A nanobody against a bacterial nucleotidyltransferase

The target, a bacterial nucleotidyltransferase: MENRLKYKIHQYADAVQNFEESLSIDFNKYPEVVIDSLKSGRVQKFKFCVELLWKTIKIYLWEINGIDSKSPKIVVKDFFNLDNCSVQEYEKLIEMLNDRNKLSHIYSKEQFEEIYNRVVQTLPVFLKVKKVLL

The starting nanobody: EVQLVESGGGLVQAGGSLRLSCVASGITESRKYMAWYRQPPGNERDWVATILGGLIDYADSVKGRFTVSRDNAKNTLYLQMNSLEPEDTATYYCWDLYELIWGQGTLVTVSS

The two are predicted to dock like this:
């Protein structure tokens, strides 16, 4: 059980590192079509980070608190209610879950760019949750 | 505790320039992860620019006109605004992406 949590934290940390590395790419070196692909890659890495975030917290809550939280938003709510994050961090985590879901239903470039701009700002939240889990 | 204080707003004619400052207090990683937002009168806050460590990104509406920079020795984030237009009129906020806190804002008014 302890080894499973440590493994999941490692998977989460690796995903966050890959996301962070994607944010270091200098877009000014590339034509627009390449930039579009790079933005899509950042979005995919964000989605992966969000999935691993709530799944790792779910295991954390079970192993540490004996709580079996059934869905992503309940996992994040229980994490907050047990004083693992601030109300501002909780609200941001919920927004990230909502954005993850919205990315499956985008129909315009305008909608994509709005969510994308929030996506690139999420790295520090992933890093802060990583600190809590370690 | 981290606090953010913006300054440098004011009234400027269209085509003019202003430089905004955001001074961060406290020991944090906030200097690495900052953003500028603006709130036009009667509207929602709009994203302007983001710093993520060494990378800087801008909203399309300000690219080529606005430049973000920072002075780590002074814990200060700057927003250099050139070629200002009346549509740039807004209260400008800096935001700490790590601590999730806002500054008080500084008003920029661009007259035609």
């Amino acid at each position: 059980m302890e080894n499973r949590l440590k493994y999941k934290i490692h998977q989460y940390a690796d995903a966050v590192q890959n996301f962070e590395e994607s944010l270091s790419i200098d877009f000014n070196k590339y034509p627009e079509v390449v930039i579009d692909s790079l933005k899509s890659g950042r979005v995919q890495k964000f989605k992966f980070c969000v999935e691993l975030l709530w799944k790792t917290i779910k295991i954390y809550l079970w192993e540490i608190n004996g709580i079996d939280s059934k869905s992503p938003k309940i996992v994040v709510k229980d994490f907050f209610n047990l004083d693992n994050c601030s109300v501002q961090e909780y609200e941001k985590l919920i927004e990230m879950l909502n954005d993850r879901n919205k990315l499956s239903h985008i129909y315009s470039k305008e909608q994509f760019e709005e969510i994308y701009n929030r996506v690139v700002q999420t790295l520090p939240v992933f890093l802060k949750v990583k600190k809590v889990l370690l | 505790e981290v606090q953010l204080v913006e300054s440098g707003g004011g009234l400027v004619q269209a085509g003019g320039s202003l430089r905004l400052s955001c001074v961060a207090s406290g020991i944090t990683e906030s200097r690495k992860y900052m953003a500028w937002y603006r709130q036009p009168p009667g509207n929602e806050r709009d994203w302007v620019a983001t710093i993520l460590g060494g990378l800087i990104d801008y909203a399309d509406s300000v690219k080529g006109r606005f430049t973000v920079s920072r002075d780590n020795a002074k814990n200060t984030l700057y927003l250099q605004m050139n070629s200002l237009e009346p549509e740039d009129t807004a209260t400008y906020y800096c935001w700490d992406l790590y601590e999730l806190i806002w500054g008080q804002g500084t008003l920029v008014t661009v007259s035609s």

The site was mostly helical, centred on target residues Asn117 to Lys131 and flanked by Leu23 and by Gln88 and Glu89. Numbering runs sequentially along each chain, without an antibody scheme. The binder's CDR2 met Leu23, Val120 and Pro124, its CDR1 touched Pro124, and its CDR3 reached Gln121, Pro124, Lys128, Lys131, Gln88 and Glu89. Binder Tyr37 and Thr50 hydrogen-bonded to Gln121, and binder Trp47 rested on Asn117. Every structure and outcome here came from a computational prediction of the interface, not from measurement.

The first candidate, Leu52Asn, was predicted to bind far more weakly than the starting design, our initial incumbent. Leu52, in CDR2, had lain against target Val120 and Pro124, and with asparagine the binder could not be placed reliably. A polar amide is probably a poor partner for those hydrocarbon side chains.

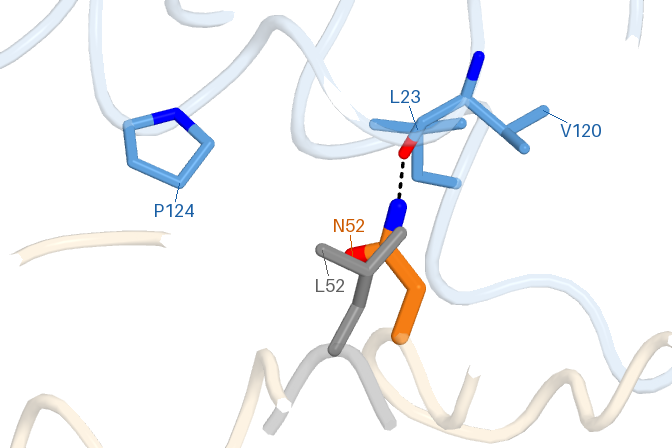
Leu52Asn near target Leu23, Val120 and Pro124, with the old side chain gray, the new one orange and target residues blue. Throughout, dashed lines are the polar contacts of just the one model drawn; some don't hold up in repeat predictions, and the text doesn't count them.

After Leu100Arg, in CDR3, the modelled hold on the target was far looser than the incumbent's. The leucine had leaned on target Gln88 and Glu89. Arginine could in principle pair with that glutamate, but no dependable pose emerged, suggesting that charge could not replace the leucine's fit.

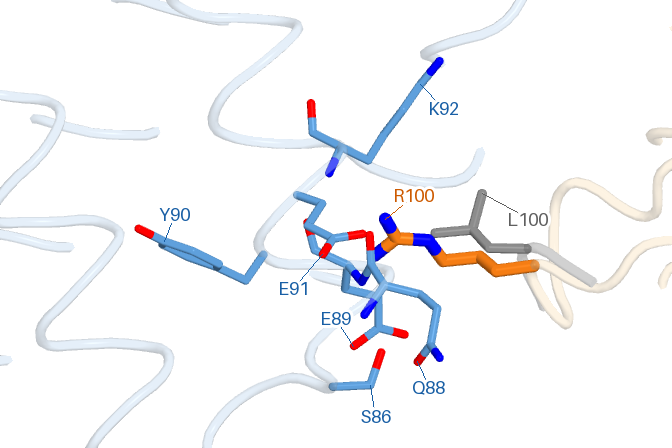
Leu100Arg laid onto the incumbent's pose, near target Gln88, Glu89 and Lys92.

For Tyr98His, the computed verdict was a large impairment. This CDR3 tyrosine had covered target Pro124 and Lys128, with a backbone hydrogen bond to Lys128 and another hydrogen bond to Lys131. Histidine left the docking uncertain, perhaps because its smaller ring could not span the same stretch of helix.

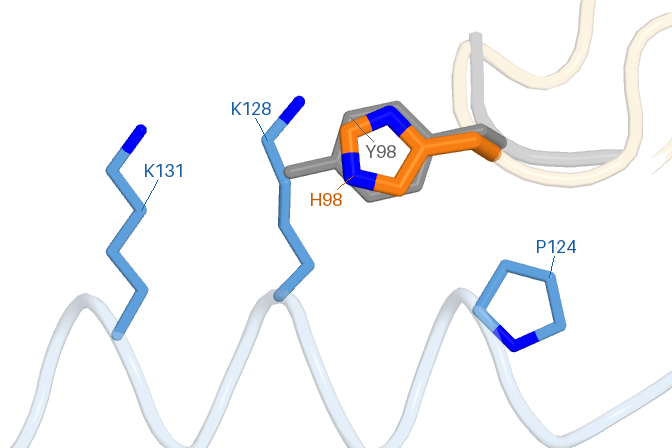
Tyr98His with target Pro124, Lys128 and Lys131.

The expected effect of Leu100Ala on affinity was strongly detrimental. A methyl group replaced the side chain that had reached target Gln88 and Glu89, and the complex was no longer well defined. Leucine's nonpolar bulk seemed to matter even beside polar residues, whose methylene groups offer some packing surface.

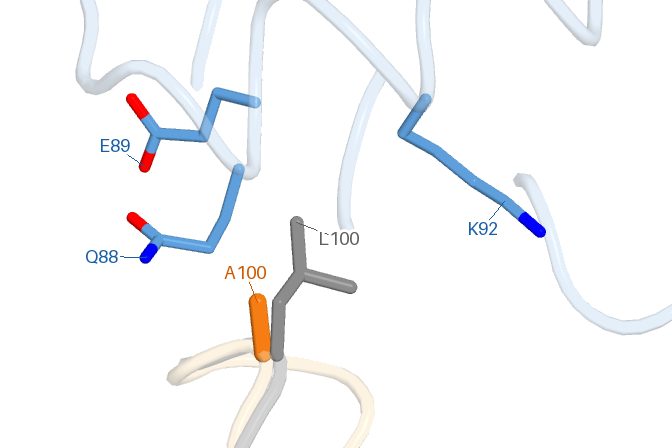
Leu100Ala superimposed on the incumbent's pose, beside target Gln88, Glu89 and Lys92.

The Leu52Tyr form was predicted to grip far less tightly than the incumbent. No convincing arrangement replaced the leucine's packing against target Val120 and Pro124. With asparagine also disfavored, this hinted that the position needed an aliphatic side chain of limited size.

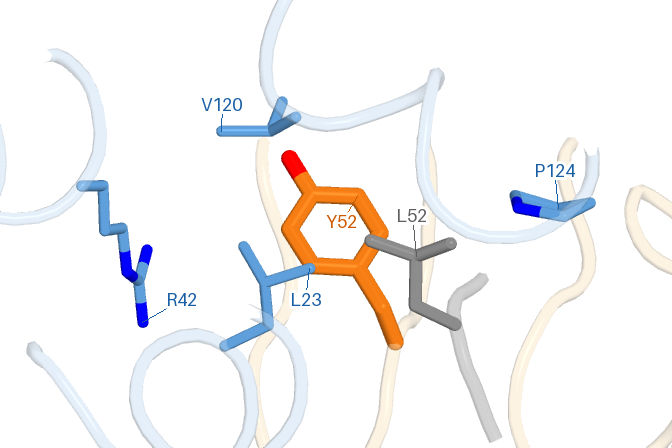
Leu52Tyr among target Leu23, Arg42, Val120 and Pro124.

Leu55Gln, in CDR2, made predicted binding much weaker. The binder's leucine had touched target Leu23, whereas the glutamine variant had no reliable placement. Putting an amide into a leucine-to-leucine contact plausibly cost hydrophobic packing and returned nothing.

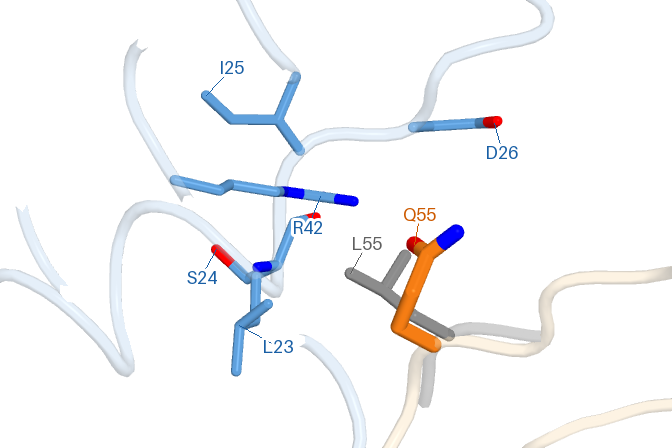
Leu55Gln beside target Leu23 to Asp26 and Arg42.

After the combined edits Leu52Pro, Tyr98Trp and Leu100Pro, the binder was expected to hold on far more loosely. The original residues had between them contacted target Val120, Pro124, Lys128, Lys131, Gln88 and Glu89, and the variant gave no trustworthy pose. Prolines restrict the backbone and tryptophan lacks tyrosine's hydroxyl, but no single edit could be blamed.

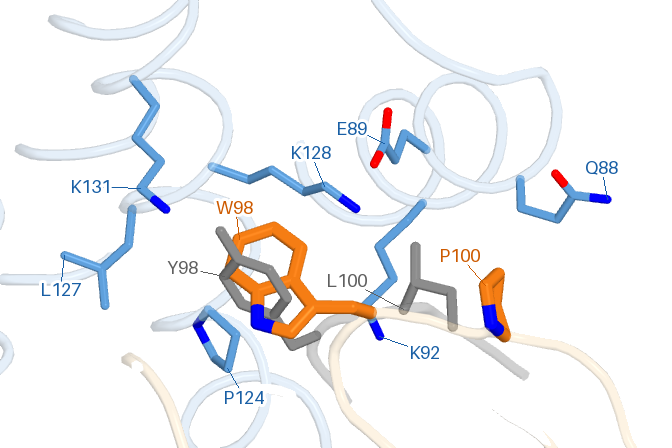
Tyr98Trp and Leu100Pro laid onto the incumbent's pose, near target Gln88, Glu89, Pro124 and Lys128.

With Gly54Ala, the computed verdict was improvement, and this candidate became the incumbent. Neither residue at this CDR2 position made a persistent contact with the target, so the contacts did not explain the gain. Alanine may have narrowed the range of conformations open to the loop.

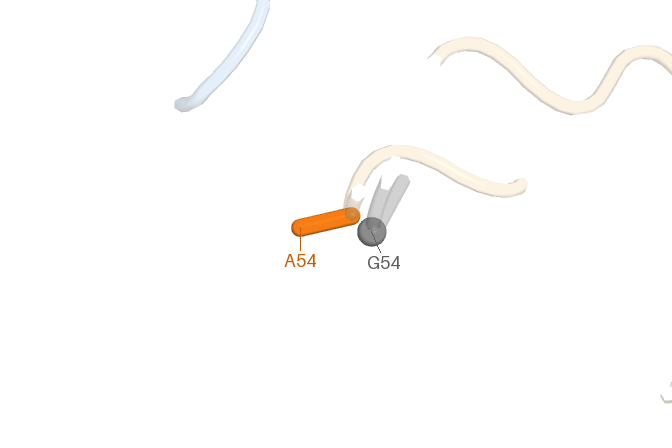
Gly54Ala, with no target residue near enough to be drawn.

The predicted effect of Gly53Leu on affinity was beneficial, and it was carried forward with Ala54. Where glycine had no lasting contact, leucine lay against target Glu20. Its neighbors shifted too: binder Leu52 left Pro124 and gained Leu23 and Leu123, binder Leu55 gained Val120, and binder Tyr33 lost a contact it had in the incumbent with Leu127. The benefit may have come from this broader hydrophobic seating of CDR2.

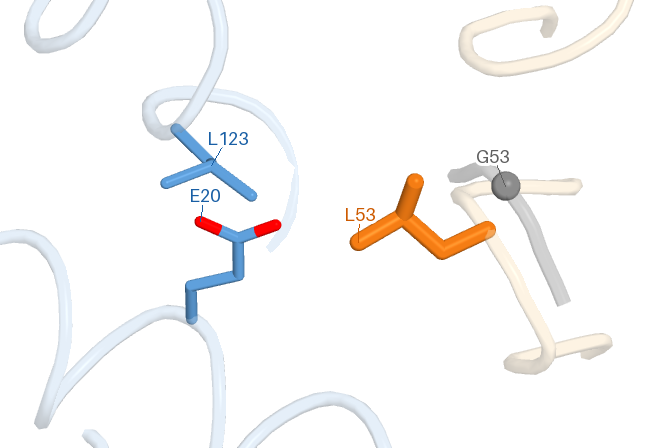
Gly53Leu with target Glu20 and Leu123.

The Tyr33Val form gripped far less tightly than the incumbent in the prediction. The CDR1 tyrosine had rested on target Pro124, and with valine the binder's position became uncertain. Aromatic rings pack well against proline, and a short, branched side chain probably could not reach as far.

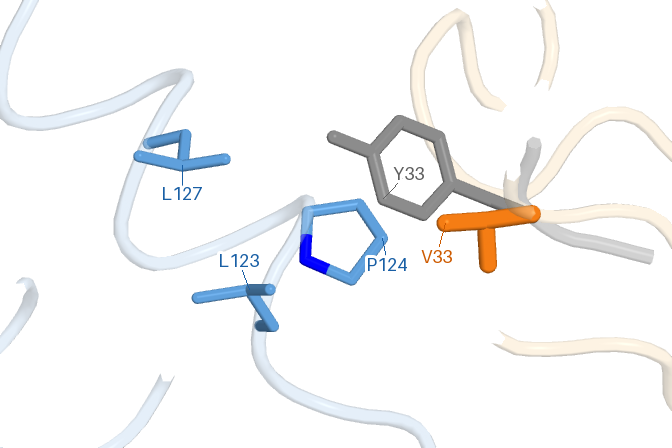
Tyr33Val near target Leu123, Pro124 and Leu127.

Together, Leu52Val, Asp57Thr and Glu99Asp were predicted to strengthen binding, and all three entered the incumbent. Val52 kept target Leu123 and exchanged Leu23 for Val120. In CDR3, Asp99 formed a salt bridge with target Lys128, which Glu99 had bridged at the start but by now only grazed. Position 57, in CDR2, had no stable contact before or after, while binder Thr50 and Leu53 gained packing on Gln121 and Leu123, respectively. A closer CDR2 fit and the ion pair were both plausible contributors, but the edits were not tested separately.

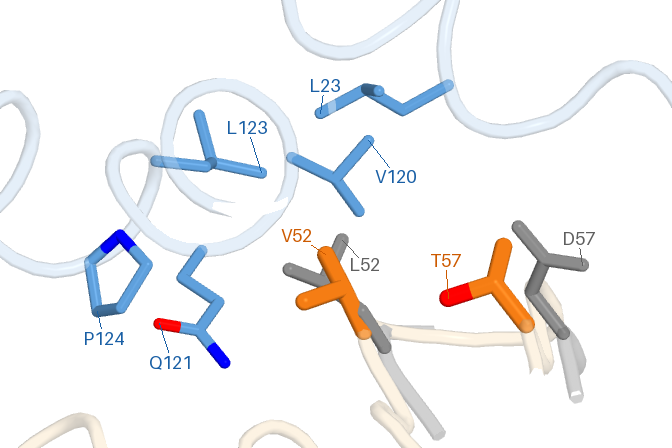
Leu52Val and Asp57Thr with target Leu23, Val120, Gln121, Leu123 and Pro124.

After Leu100Ile, the modelled hold was looser than the incumbent's. Isoleucine met the same target residues, Gln88 and Glu89, so the contacts alone gave no explanation. Branching nearer the backbone may have fitted less comfortably, though the penalty was milder than those seen earlier with arginine or alanine.

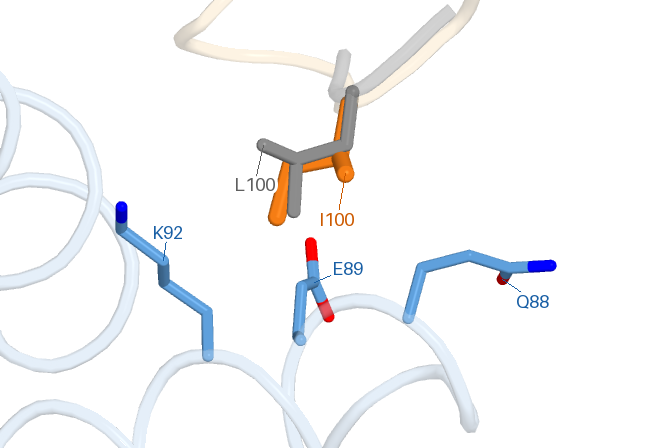
Leu100Ile beside target Gln88, Glu89 and Lys92.

For Tyr33Met, the prediction was a severe impairment of binding. The ring on target Pro124 was again removed, and again no clear pose remained. Methionine is longer and more flexible than valine, so reach alone seemed insufficient, pointing to tyrosine's flat ring or possibly its hydroxyl.

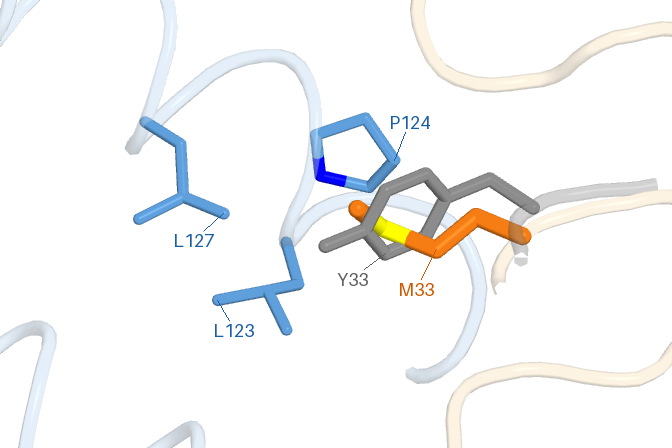
Tyr33Met near target Leu123, Pro124 and Leu127.

The computed effect of Val52Ile on affinity was strongly detrimental. Isoleucine retained target Val120 but touched Pro124 instead of Leu123, and binder Leu53 lost Leu123 as well. One extra carbon apparently sufficed to draw the loop off that leucine. Since Leu52 had reached Leu123 earlier, shape probably mattered alongside size.

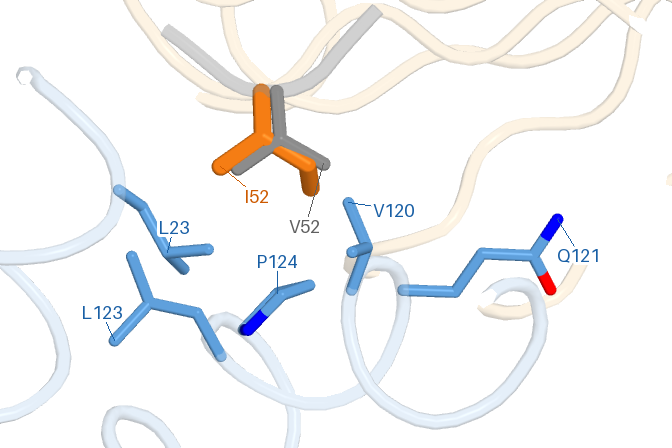
Val52Ile among target Leu23, Val120, Gln121, Leu123 and Pro124.

The Leu97Ile form was expected to grip much less tightly. This CDR3 residue kept its contact with target Gln121 and added Pro124, but binder Val52 came away from Leu123. As in the previous candidate, gaining Pro124 accompanied losing Leu123, which suggested that this was a poor exchange.

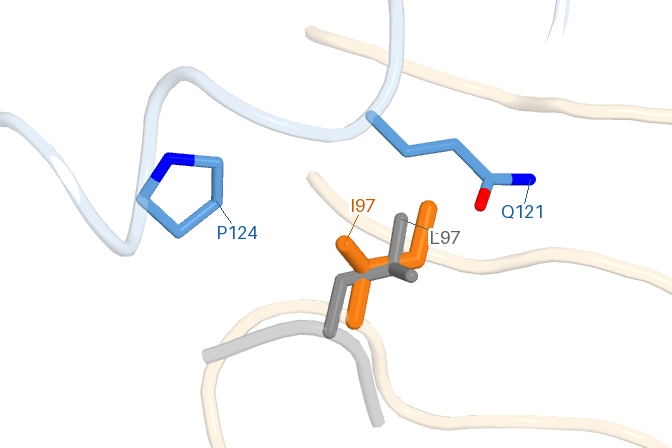
Leu97Ile with target Gln121 and Pro124.

Leu55Ala made predicted binding stronger and was kept. Leucine had contacted target Leu23 and Val120, whereas alanine packed against Leu23 and formed a hydrogen bond with it, backbone to backbone. Binder Ala54 made a second such bond to Leu23 and touched Ser24, while binder Leu53 also gained Leu23. The smaller side chain probably let the loop approach closely enough to pair main chains, which the longer glutamine tried earlier may have prevented. This apparently outweighed losing binder Tyr37's hydrogen bond to Gln121 and binder Asp99's salt bridge to Lys128.

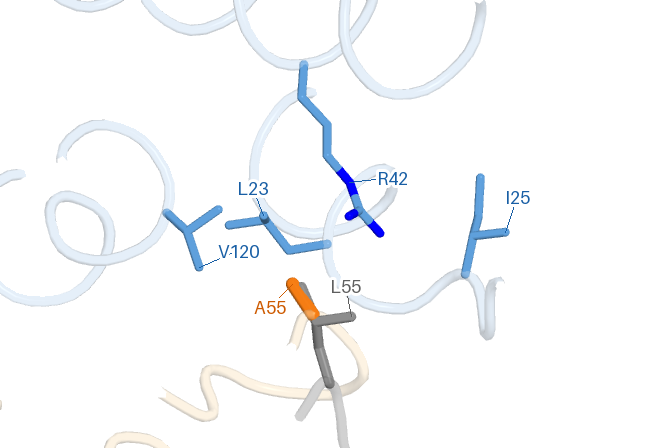
Leu55Ala near target Leu23, Ile25, Arg42 and Val120.

After Thr57Trp, the binder was predicted to hold on far more loosely. In the incumbent, Thr57 had by now settled against target Tyr116, Asn117 and Val120. Tryptophan gave no credible docking, most likely because its indole was too large for that space.

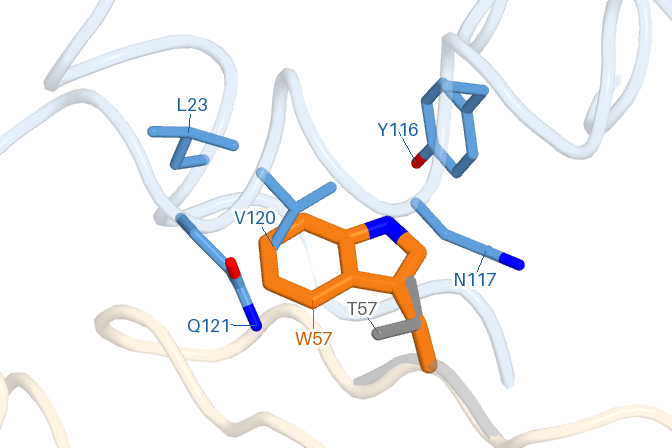
Thr57Trp laid onto the incumbent's pose, near target Tyr116, Asn117 and Val120.

The best design overall carried Leu52Val, Gly53Leu, Gly54Ala, Leu55Ala, Asp57Thr and Glu99Asp, and was predicted to bind far better than the start, with a confidently modelled interface.

Its sequence: EVQLVESGGGLVQAGGSLRLSCVASGITESRKYMAWYRQPPGNERDWVATIVLAAITYADSVKGRFTVSRDNAKNTLYLQMNSLEPEDTATYYCWDLYDLIWGQGTLVTVSS

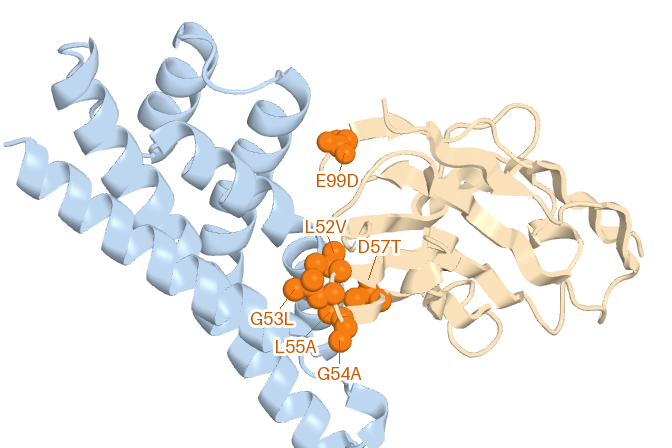
The final complex, with the target pale blue, the binder pale orange and side chains that differ from the start as orange spheres.

Against this target, the predictions favored a CDR2 seated closely on the hydrophobic patch of Leu23, Val120 and Leu123. On the binder, that meant a compact valine at 52, a leucine at 53, and alanines at 54 and 55 whose backbones bonded to target Leu23. A modest threonine fitted at 57, although it and Val52 arrived together with Asp99, whose salt bridge did not persist. The rest of the interface rested on binder Tyr33 and Tyr98 against Pro124, Tyr98 against Lys128, and Leu100 against Glu89, with the unedited Trp47 and Thr50 meeting Asn117 and Gln121.

The predictions disfavored polar amides at binder positions 52 and 55, large aromatics at 52 and 57, and every replacement tried for Tyr33, Tyr98 or Leu100. Even isoleucine, seemingly conservative at 52, 97 and 100, lowered the expected affinity, so they favored matching side-chain shape and preserving the contact with target Leu123 over hydrophobicity alone.